Q: A single methionine sits on a strand of this site, among several charged residues. What protein is it part of, and what is the binder?

A: The target is an archaeal DUF190 domain-containing protein, and the binder is a nanobody. Every structure and binding effect described here is inferred by computation, and none is observed.

Q: Here is the target: MNKIRTGALISFKVAGKNNHTKINRFCRDFYGYNDKSNKGKYIYKRDGFLNRYPHIKVQRGLIIIRIEDAEEIITLLEKYDAEIFMREIILLHADTEALNRSLNEKHTKKHMLNELE

The starting nanobody, numbered sequentially along its chain, is: QVQLQESGGGLVQAGGSLRLSCAASAAIFSMNFMGWYRQAPGKERAAAAAASRYGPARAADSVKGRFTISRDNAKNTVYLQMNSLKPEDTAVYYCAARNFSEPRRRYWGQGTQVTVSS

In the first trial, which direction does binding move with Arg98→Tyr and Pro103→Lys, both in CDR3?

A: Downward, by prediction. Neither the start nor this variant has a reliably modelled position on the target, so contacts offer no explanation. The start remains the incumbent, the best design so far.

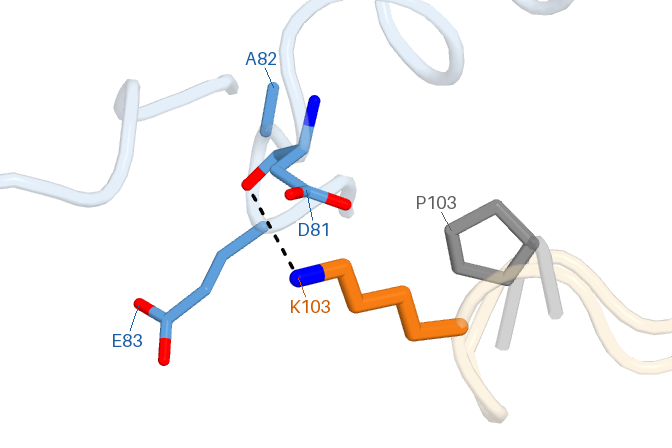
Pro103→Lys near target Asp81, Ala82 and Glu83, with the old binder overlaid on the new pose (old side chain gray, new orange, target blue). Dashes in these pictures mark polar contacts in a single prediction; the text counts only contacts that most of the models share.

Q: True or false: Arg58→Leu in CDR2, with Ser101→Thr and Arg104→Asp in CDR3, would boost affinity.

A: False; predicted affinity goes down. The nanobody gives up positive charge, but its placement is too uncertain to blame that.

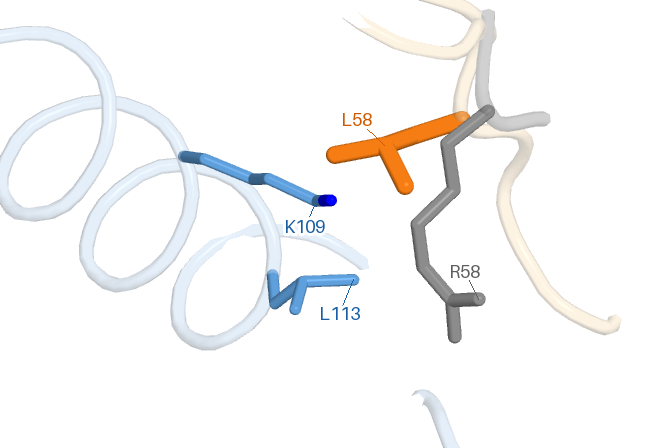
Arg58→Leu near target Lys109 and Leu113, with the old binder overlaid on the new pose.

Q: Predict the effect on complex formation of Phe33→Leu in CDR1, with Arg98→Lys and Phe100→Leu in CDR3.

A: It is predicted to be disfavoured. Two aromatic rings become smaller aliphatic groups and the charge is conserved, with no dependable interface to show what matters.

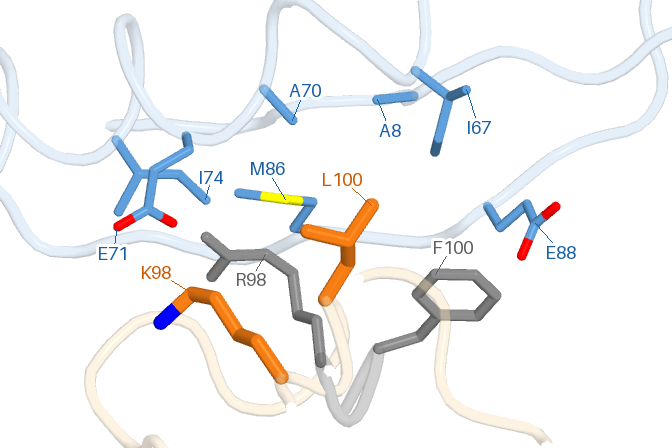
Phe100→Leu and Arg98→Lys among target Ile67, Glu71, Ile74, Met86 and Glu88.

Q: Would a variant with Ser52→Lys in CDR2, plus Phe100→Asn and Pro103→Ile, outcompete the incumbent?

A: No, it is expected to lose. CDR3 trades a ring for a polar amide and gives up a rigid proline, but the docking remains unresolved.

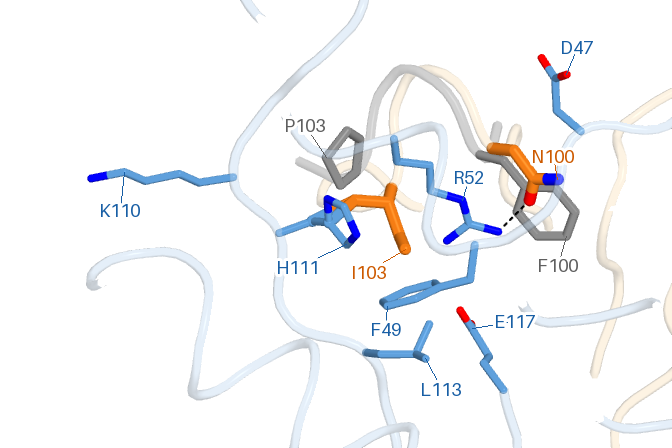
Pro103→Ile and Phe100→Asn near target Phe49, Arg52, His111 and Leu113, with the old binder overlaid on the new pose.

Q: True or false: Arg98→Tyr with Arg106→Phe, both in CDR3, strengthens binding.

A: False; computed binding gets weaker. Aromatic rings replace two positive charges, again without trustworthy contacts to interpret.

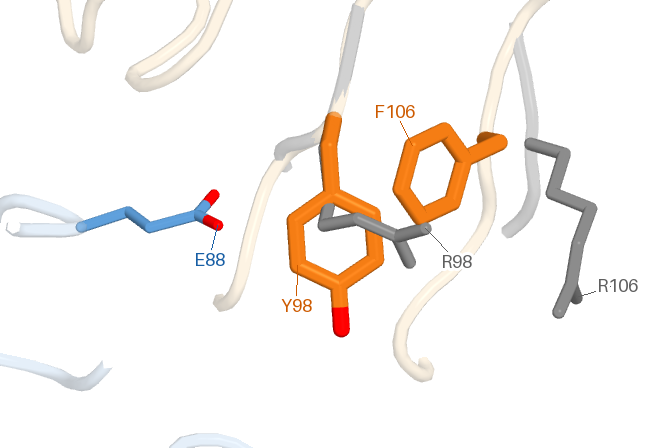
Arg106→Phe and Arg98→Tyr near target Glu88, with the old binder overlaid on the new pose.

Q: Which way does binding move with Arg104→Lys and Arg106→Tyr?

A: Downward, in the prediction. One charge is kept and one removed, and no clear binding mode emerges. The start is still the incumbent.

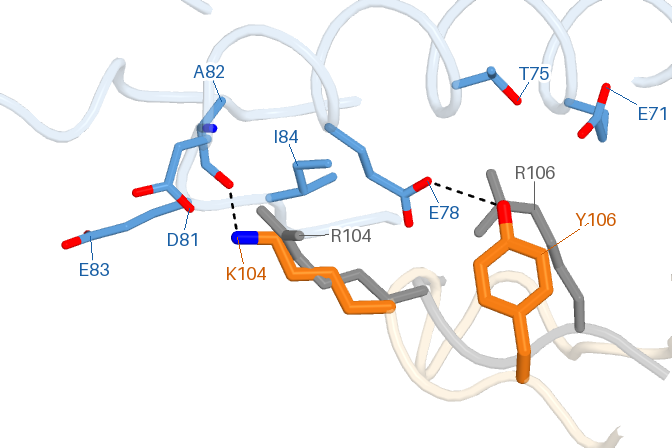
Arg104→Lys and Arg106→Tyr near target Glu71, Thr75, Glu78, Ala82 and Ile84.

Q: True or false: Tyr54→Asn in CDR2 with Ser101→Glu in CDR3 would raise affinity.

A: True, predicted affinity goes up, and both substitutions enter the incumbent. The nanobody now settles into a credible pose. Asn54 lies against the target's Glu88 and hydrogen-bonds to it, while Glu101 only grazes the target's Arg87. A compact amide may suit this polar spot better than a bulky ring, though the two changes cannot be separated.

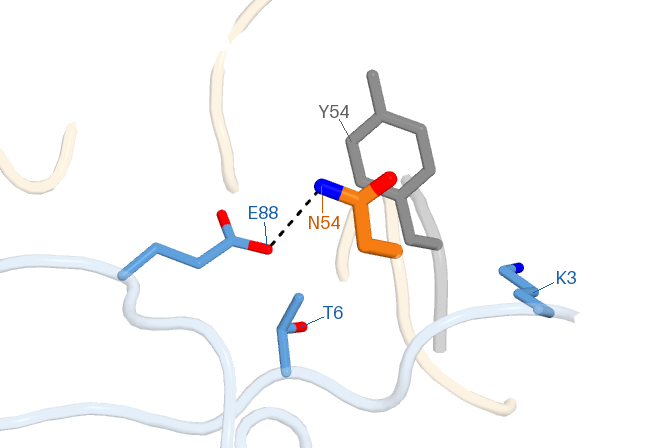
Tyr54→Asn near target Lys3, Thr6 and Glu88, with the old binder overlaid on the new pose.

Q: What do Arg98→Ile and Arg106→Asn do to complex formation?

A: It is predicted to be strongly disfavoured, and the defined pose disappears. In the incumbent, both arginines form salt bridges with Glu71 and Glu78 on a target helix. Arg98 also rests on the target's Ile74, and Arg106 hydrogen-bonds to its Thr75. Shorter, neutral side chains cannot supply those charge pairs, which probably explains the loss.

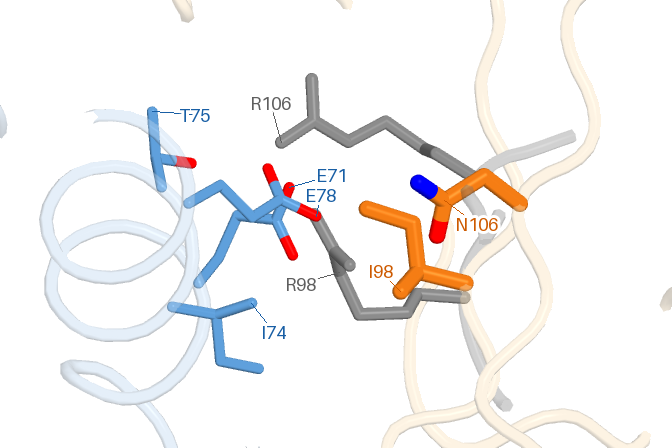
Arg98→Ile and Arg106→Asn beside target Glu71, Ile74, Thr75 and Glu78, with the variant overlaid on the earlier pose.

Q: Would Asn32→Asp and Phe33→Tyr in CDR1, with Ala59→Trp in CDR2, beat the incumbent?

A: No, the variant is expected to lose, and its placement becomes uncertain. Asn32 hydrogen-bonds to the target's Glu88, which an aspartate could repel. Phe33 leans on the target's Glu71 and Ala59 just brushes its Asn114, so added bulk at either position may also contribute.

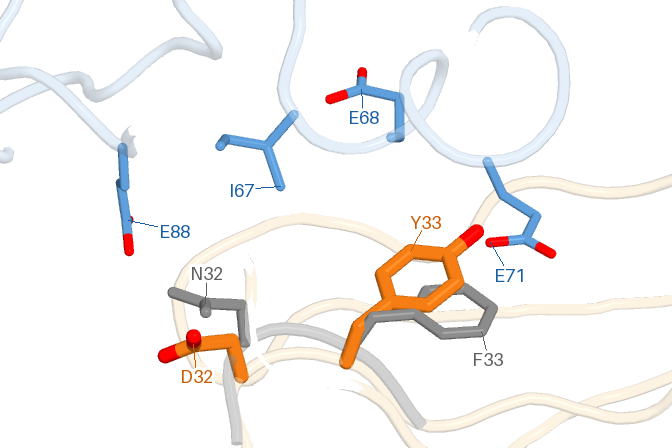
Phe33→Tyr and Asn32→Asp near target Ile67, Glu68, Glu71 and Glu88.

Q: True or false: Phe33→Leu with Ala57→Thr in CDR2 strengthens binding.

A: True, predicted binding improves greatly, and both are carried forward. Leu33 keeps the ring's contact with the target's Glu71 and adds its Ile67, a natural hydrophobic partner. Thr57 skims the target's Glu68, where alanine has no lasting contact.

CDR2 also changes partners. Asn54 leaves the target's Glu88 for its Thr6, and Ser52 loses a hydrogen bond to the backbone of target Ile67. Arg53 gains a salt bridge to target Glu88, and Arg58 meets target Tyr53. The benefit may lie in this rearrangement. Leu33 also appears in an earlier losing combination, so it is not enough in every setting.

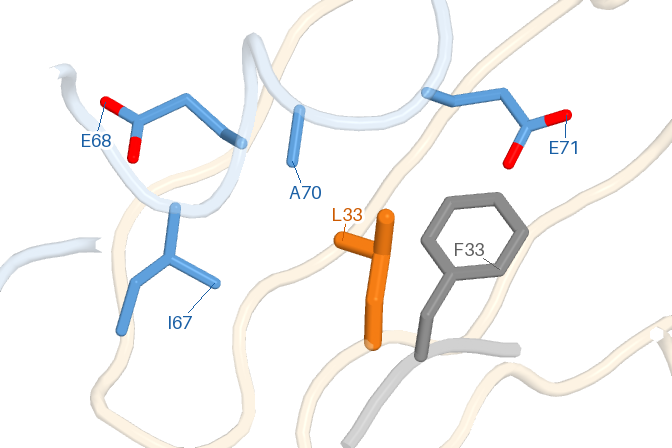
Phe33→Leu beside target Ile67, Glu68, Ala70 and Glu71.

Q: Which direction does binding move with Asn32→Pro in CDR1, plus Asn54→Asp and Pro56→Gly in CDR2?

A: Upward, by prediction, and all three join the incumbent. Pro32 replaces a hydrogen bond to the target's Glu88 with packing. Asp54 keeps the hydrogen bonds to target Thr6 and its backbone, though a backbone bond to target Lys3 goes. Gly56 has much less contact with target Glu68 than proline does.

Meanwhile, Arg58 gains packing and a salt bridge with target Glu72, perhaps helped by a more flexible loop. That may offset other losses: Leu33 leaves target Glu71, Arg98 loses its bridge to target Glu78, and Arg106 its bond to target Thr75.

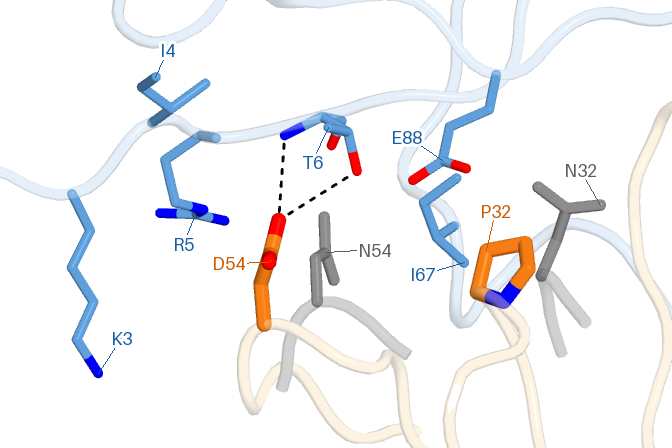
Asn54→Asp and Asn32→Pro near target Lys3, Arg5, Thr6, Ile67 and Glu88.

Q: True or false: Leu33→Ala, with Asn99→Thr and Phe100→Tyr in CDR3, would boost affinity.

A: False; computed affinity falls. Ala33 scarcely reaches the target's Ile67, and position 99 only grazes its Met86 either way. Phe100 nestles among target Ala8, Ile67, Ala70, Met86, Arg87 and Glu88, and tyrosine keeps all but Ala70. Pro103 and Arg106 also lose some packing, while Pro32 and Arg98 gain some. The shortened side chain at 33, or a hydroxyl in a largely hydrophobic patch, could be the cost.

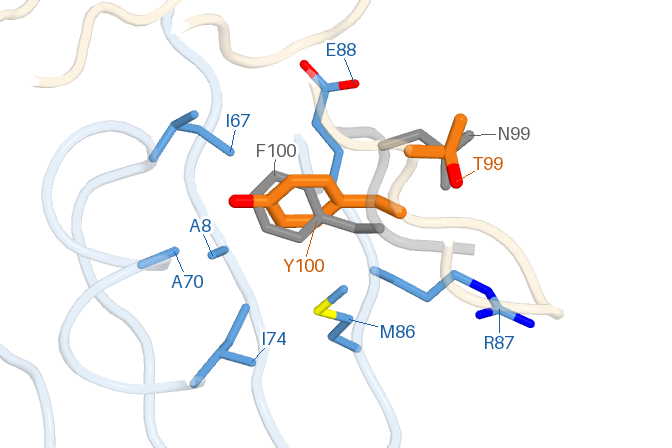
Phe100→Tyr and Asn99→Thr near target Ala8, Ile67, Ala70, Met86 and Glu88.

Q: Predict the outcome of Asn99→Leu and Arg106→Lys on complex formation.

A: It is predicted to be disfavoured. Leu99 gives up the faint contact with the target's Met86. Arg106 packs against target Glu71 and bridges both it and Glu78, whereas lysine keeps only the Glu71 bridge. Arginine's broader charged group probably spans the pair better. Leu33 regains target Glu71, but like charges also draw close: Asp54 to the target's Glu88, and Arg58 to the target's own Lys106.

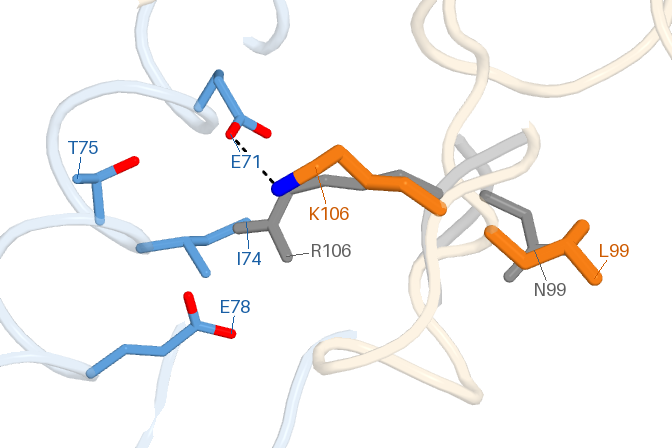
Arg106→Lys and Asn99→Leu near target Glu71, Ile74, Thr75 and Glu78.

Q: Would a variant with Leu33→Tyr, Ser52→Lys and Arg58→Tyr outcompete the incumbent?

A: No, it is expected to lose by a wide margin, with no reliable pose. Leu33 and Ser52 both sit against the target's Ile67, where larger residues may not fit. Arg58 lies along target Tyr53, Glu68, Asp69 and Glu72, forming salt bridges with the last two despite nearby target Arg66. Tyrosine cannot make those bridges.

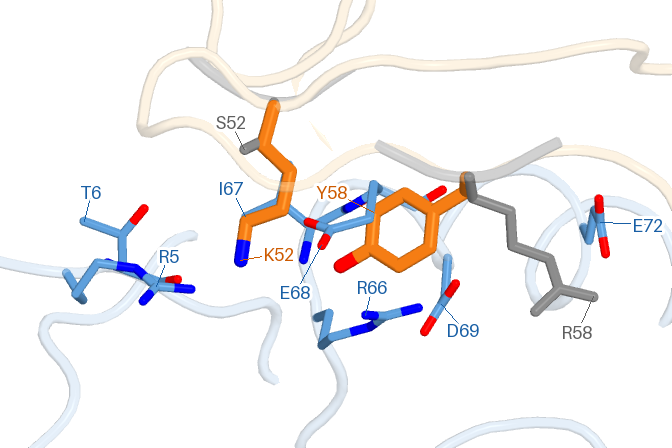
Arg58→Tyr and Ser52→Lys near target Arg66, Ile67, Glu68, Asp69 and Glu72, with the variant overlaid on the earlier pose.

Q: True or false: Phe100→Val with Arg104→Leu strengthens binding.

A: False; modelled binding gets much weaker. Val100 retains the target's Met86 and Glu88 but loses Ala8, Ile67, Ala70 and Arg87. Leu104 exchanges a hydrogen bond to the backbone of target Ala82 for packing on target Ile84 and Met86. Pro103 leaves target Ile84, and Glu102 picks up target Phe85. The new contacts apparently cannot make up for the missing ring and hydrogen bond.

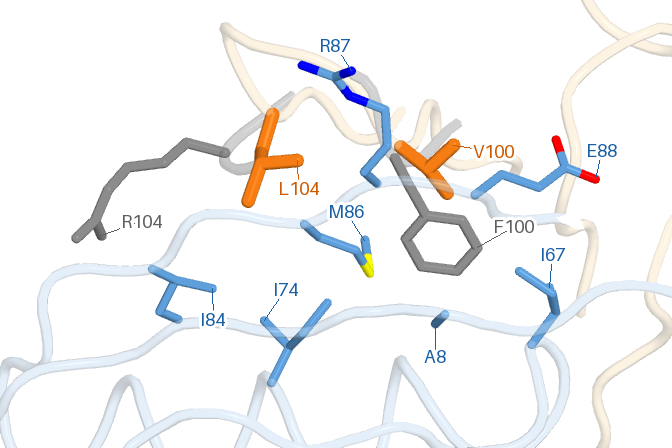
Phe100→Val and Arg104→Leu near target Ala8, Ile67, Ile84, Met86 and Glu88.

Q: Which way does binding move with Arg53→Lys and Arg58→Tyr in CDR2?

A: Downward, as predicted here. Lys53 hardly reaches the target's Glu88, so that salt bridge goes. Tyr58 still lies on target Glu68 and Glu72 and hydrogen-bonds to the latter, but loses target Tyr53 and both salt bridges. The vanished charge pairs are the likely cause.

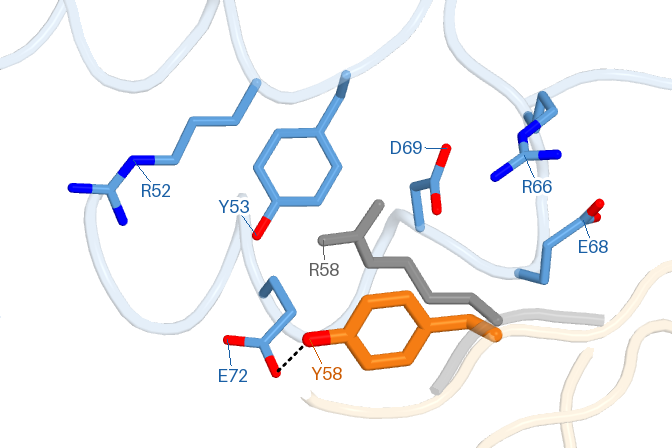
Arg58→Tyr near target Tyr53, Arg66, Glu68, Asp69 and Glu72.

Q: Which design is best overall?

A: The incumbent carrying Asn32→Pro, Phe33→Leu, Tyr54→Asp, Pro56→Gly, Ala57→Thr and Ser101→Glu. It has a confidently modelled interface and is predicted to bind far better than the start.

Its sequence is: QVQLQESGGGLVQAGGSLRLSCAASAAIFSMPLMGWYRQAPGKERAAAAAASRDGGTRAADSVKGRFTISRDNAKNTVYLQMNSLKPEDTAVYYCAARNFEEPRRRYWGQGTQVTVSS

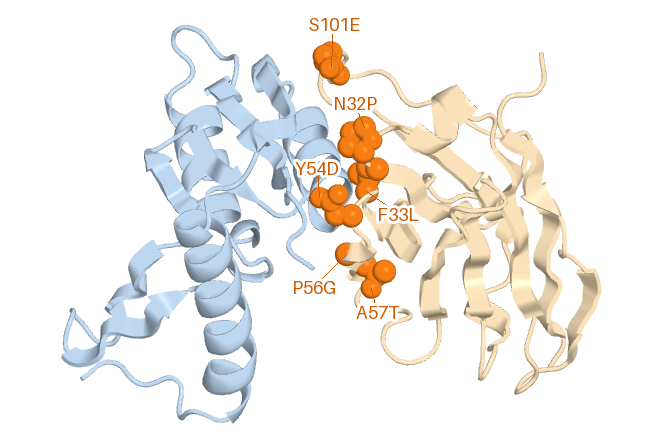
The final complex, with the target pale blue, the binder pale orange and side chains differing from the start as orange spheres.

Q: What does this target want from a binder?

A: The predictions favour a hydrophobic centre surrounded by arginines, although substitutions come in groups, so each position's role is inferred. Phe100 covers the target's Ala8, Ile67, Ala70 and Met86. Leu33 and a small Ser52 fit against target Ile67, Pro103 against target Ile84 and Met86, and Pro32 against target Glu88.

Around them, Arg53 pairs with target Glu88, Arg58 with target Asp69 and Glu72, Arg98 with target Glu71, and Arg106 with target Glu71 and Glu78. Arg104 hydrogen-bonds to the target's backbone at Ala82, and a short, polar residue at 54 engages target Thr6.

The predictions argue against neutralising those arginines, and even lysine loses salt bridges at 53 and 106. They also discourage shrinking Phe100 or adding a hydroxyl to it, cutting Leu33 back to alanine, and crowding the target's Ile67 with bulky residues at 33 and 52.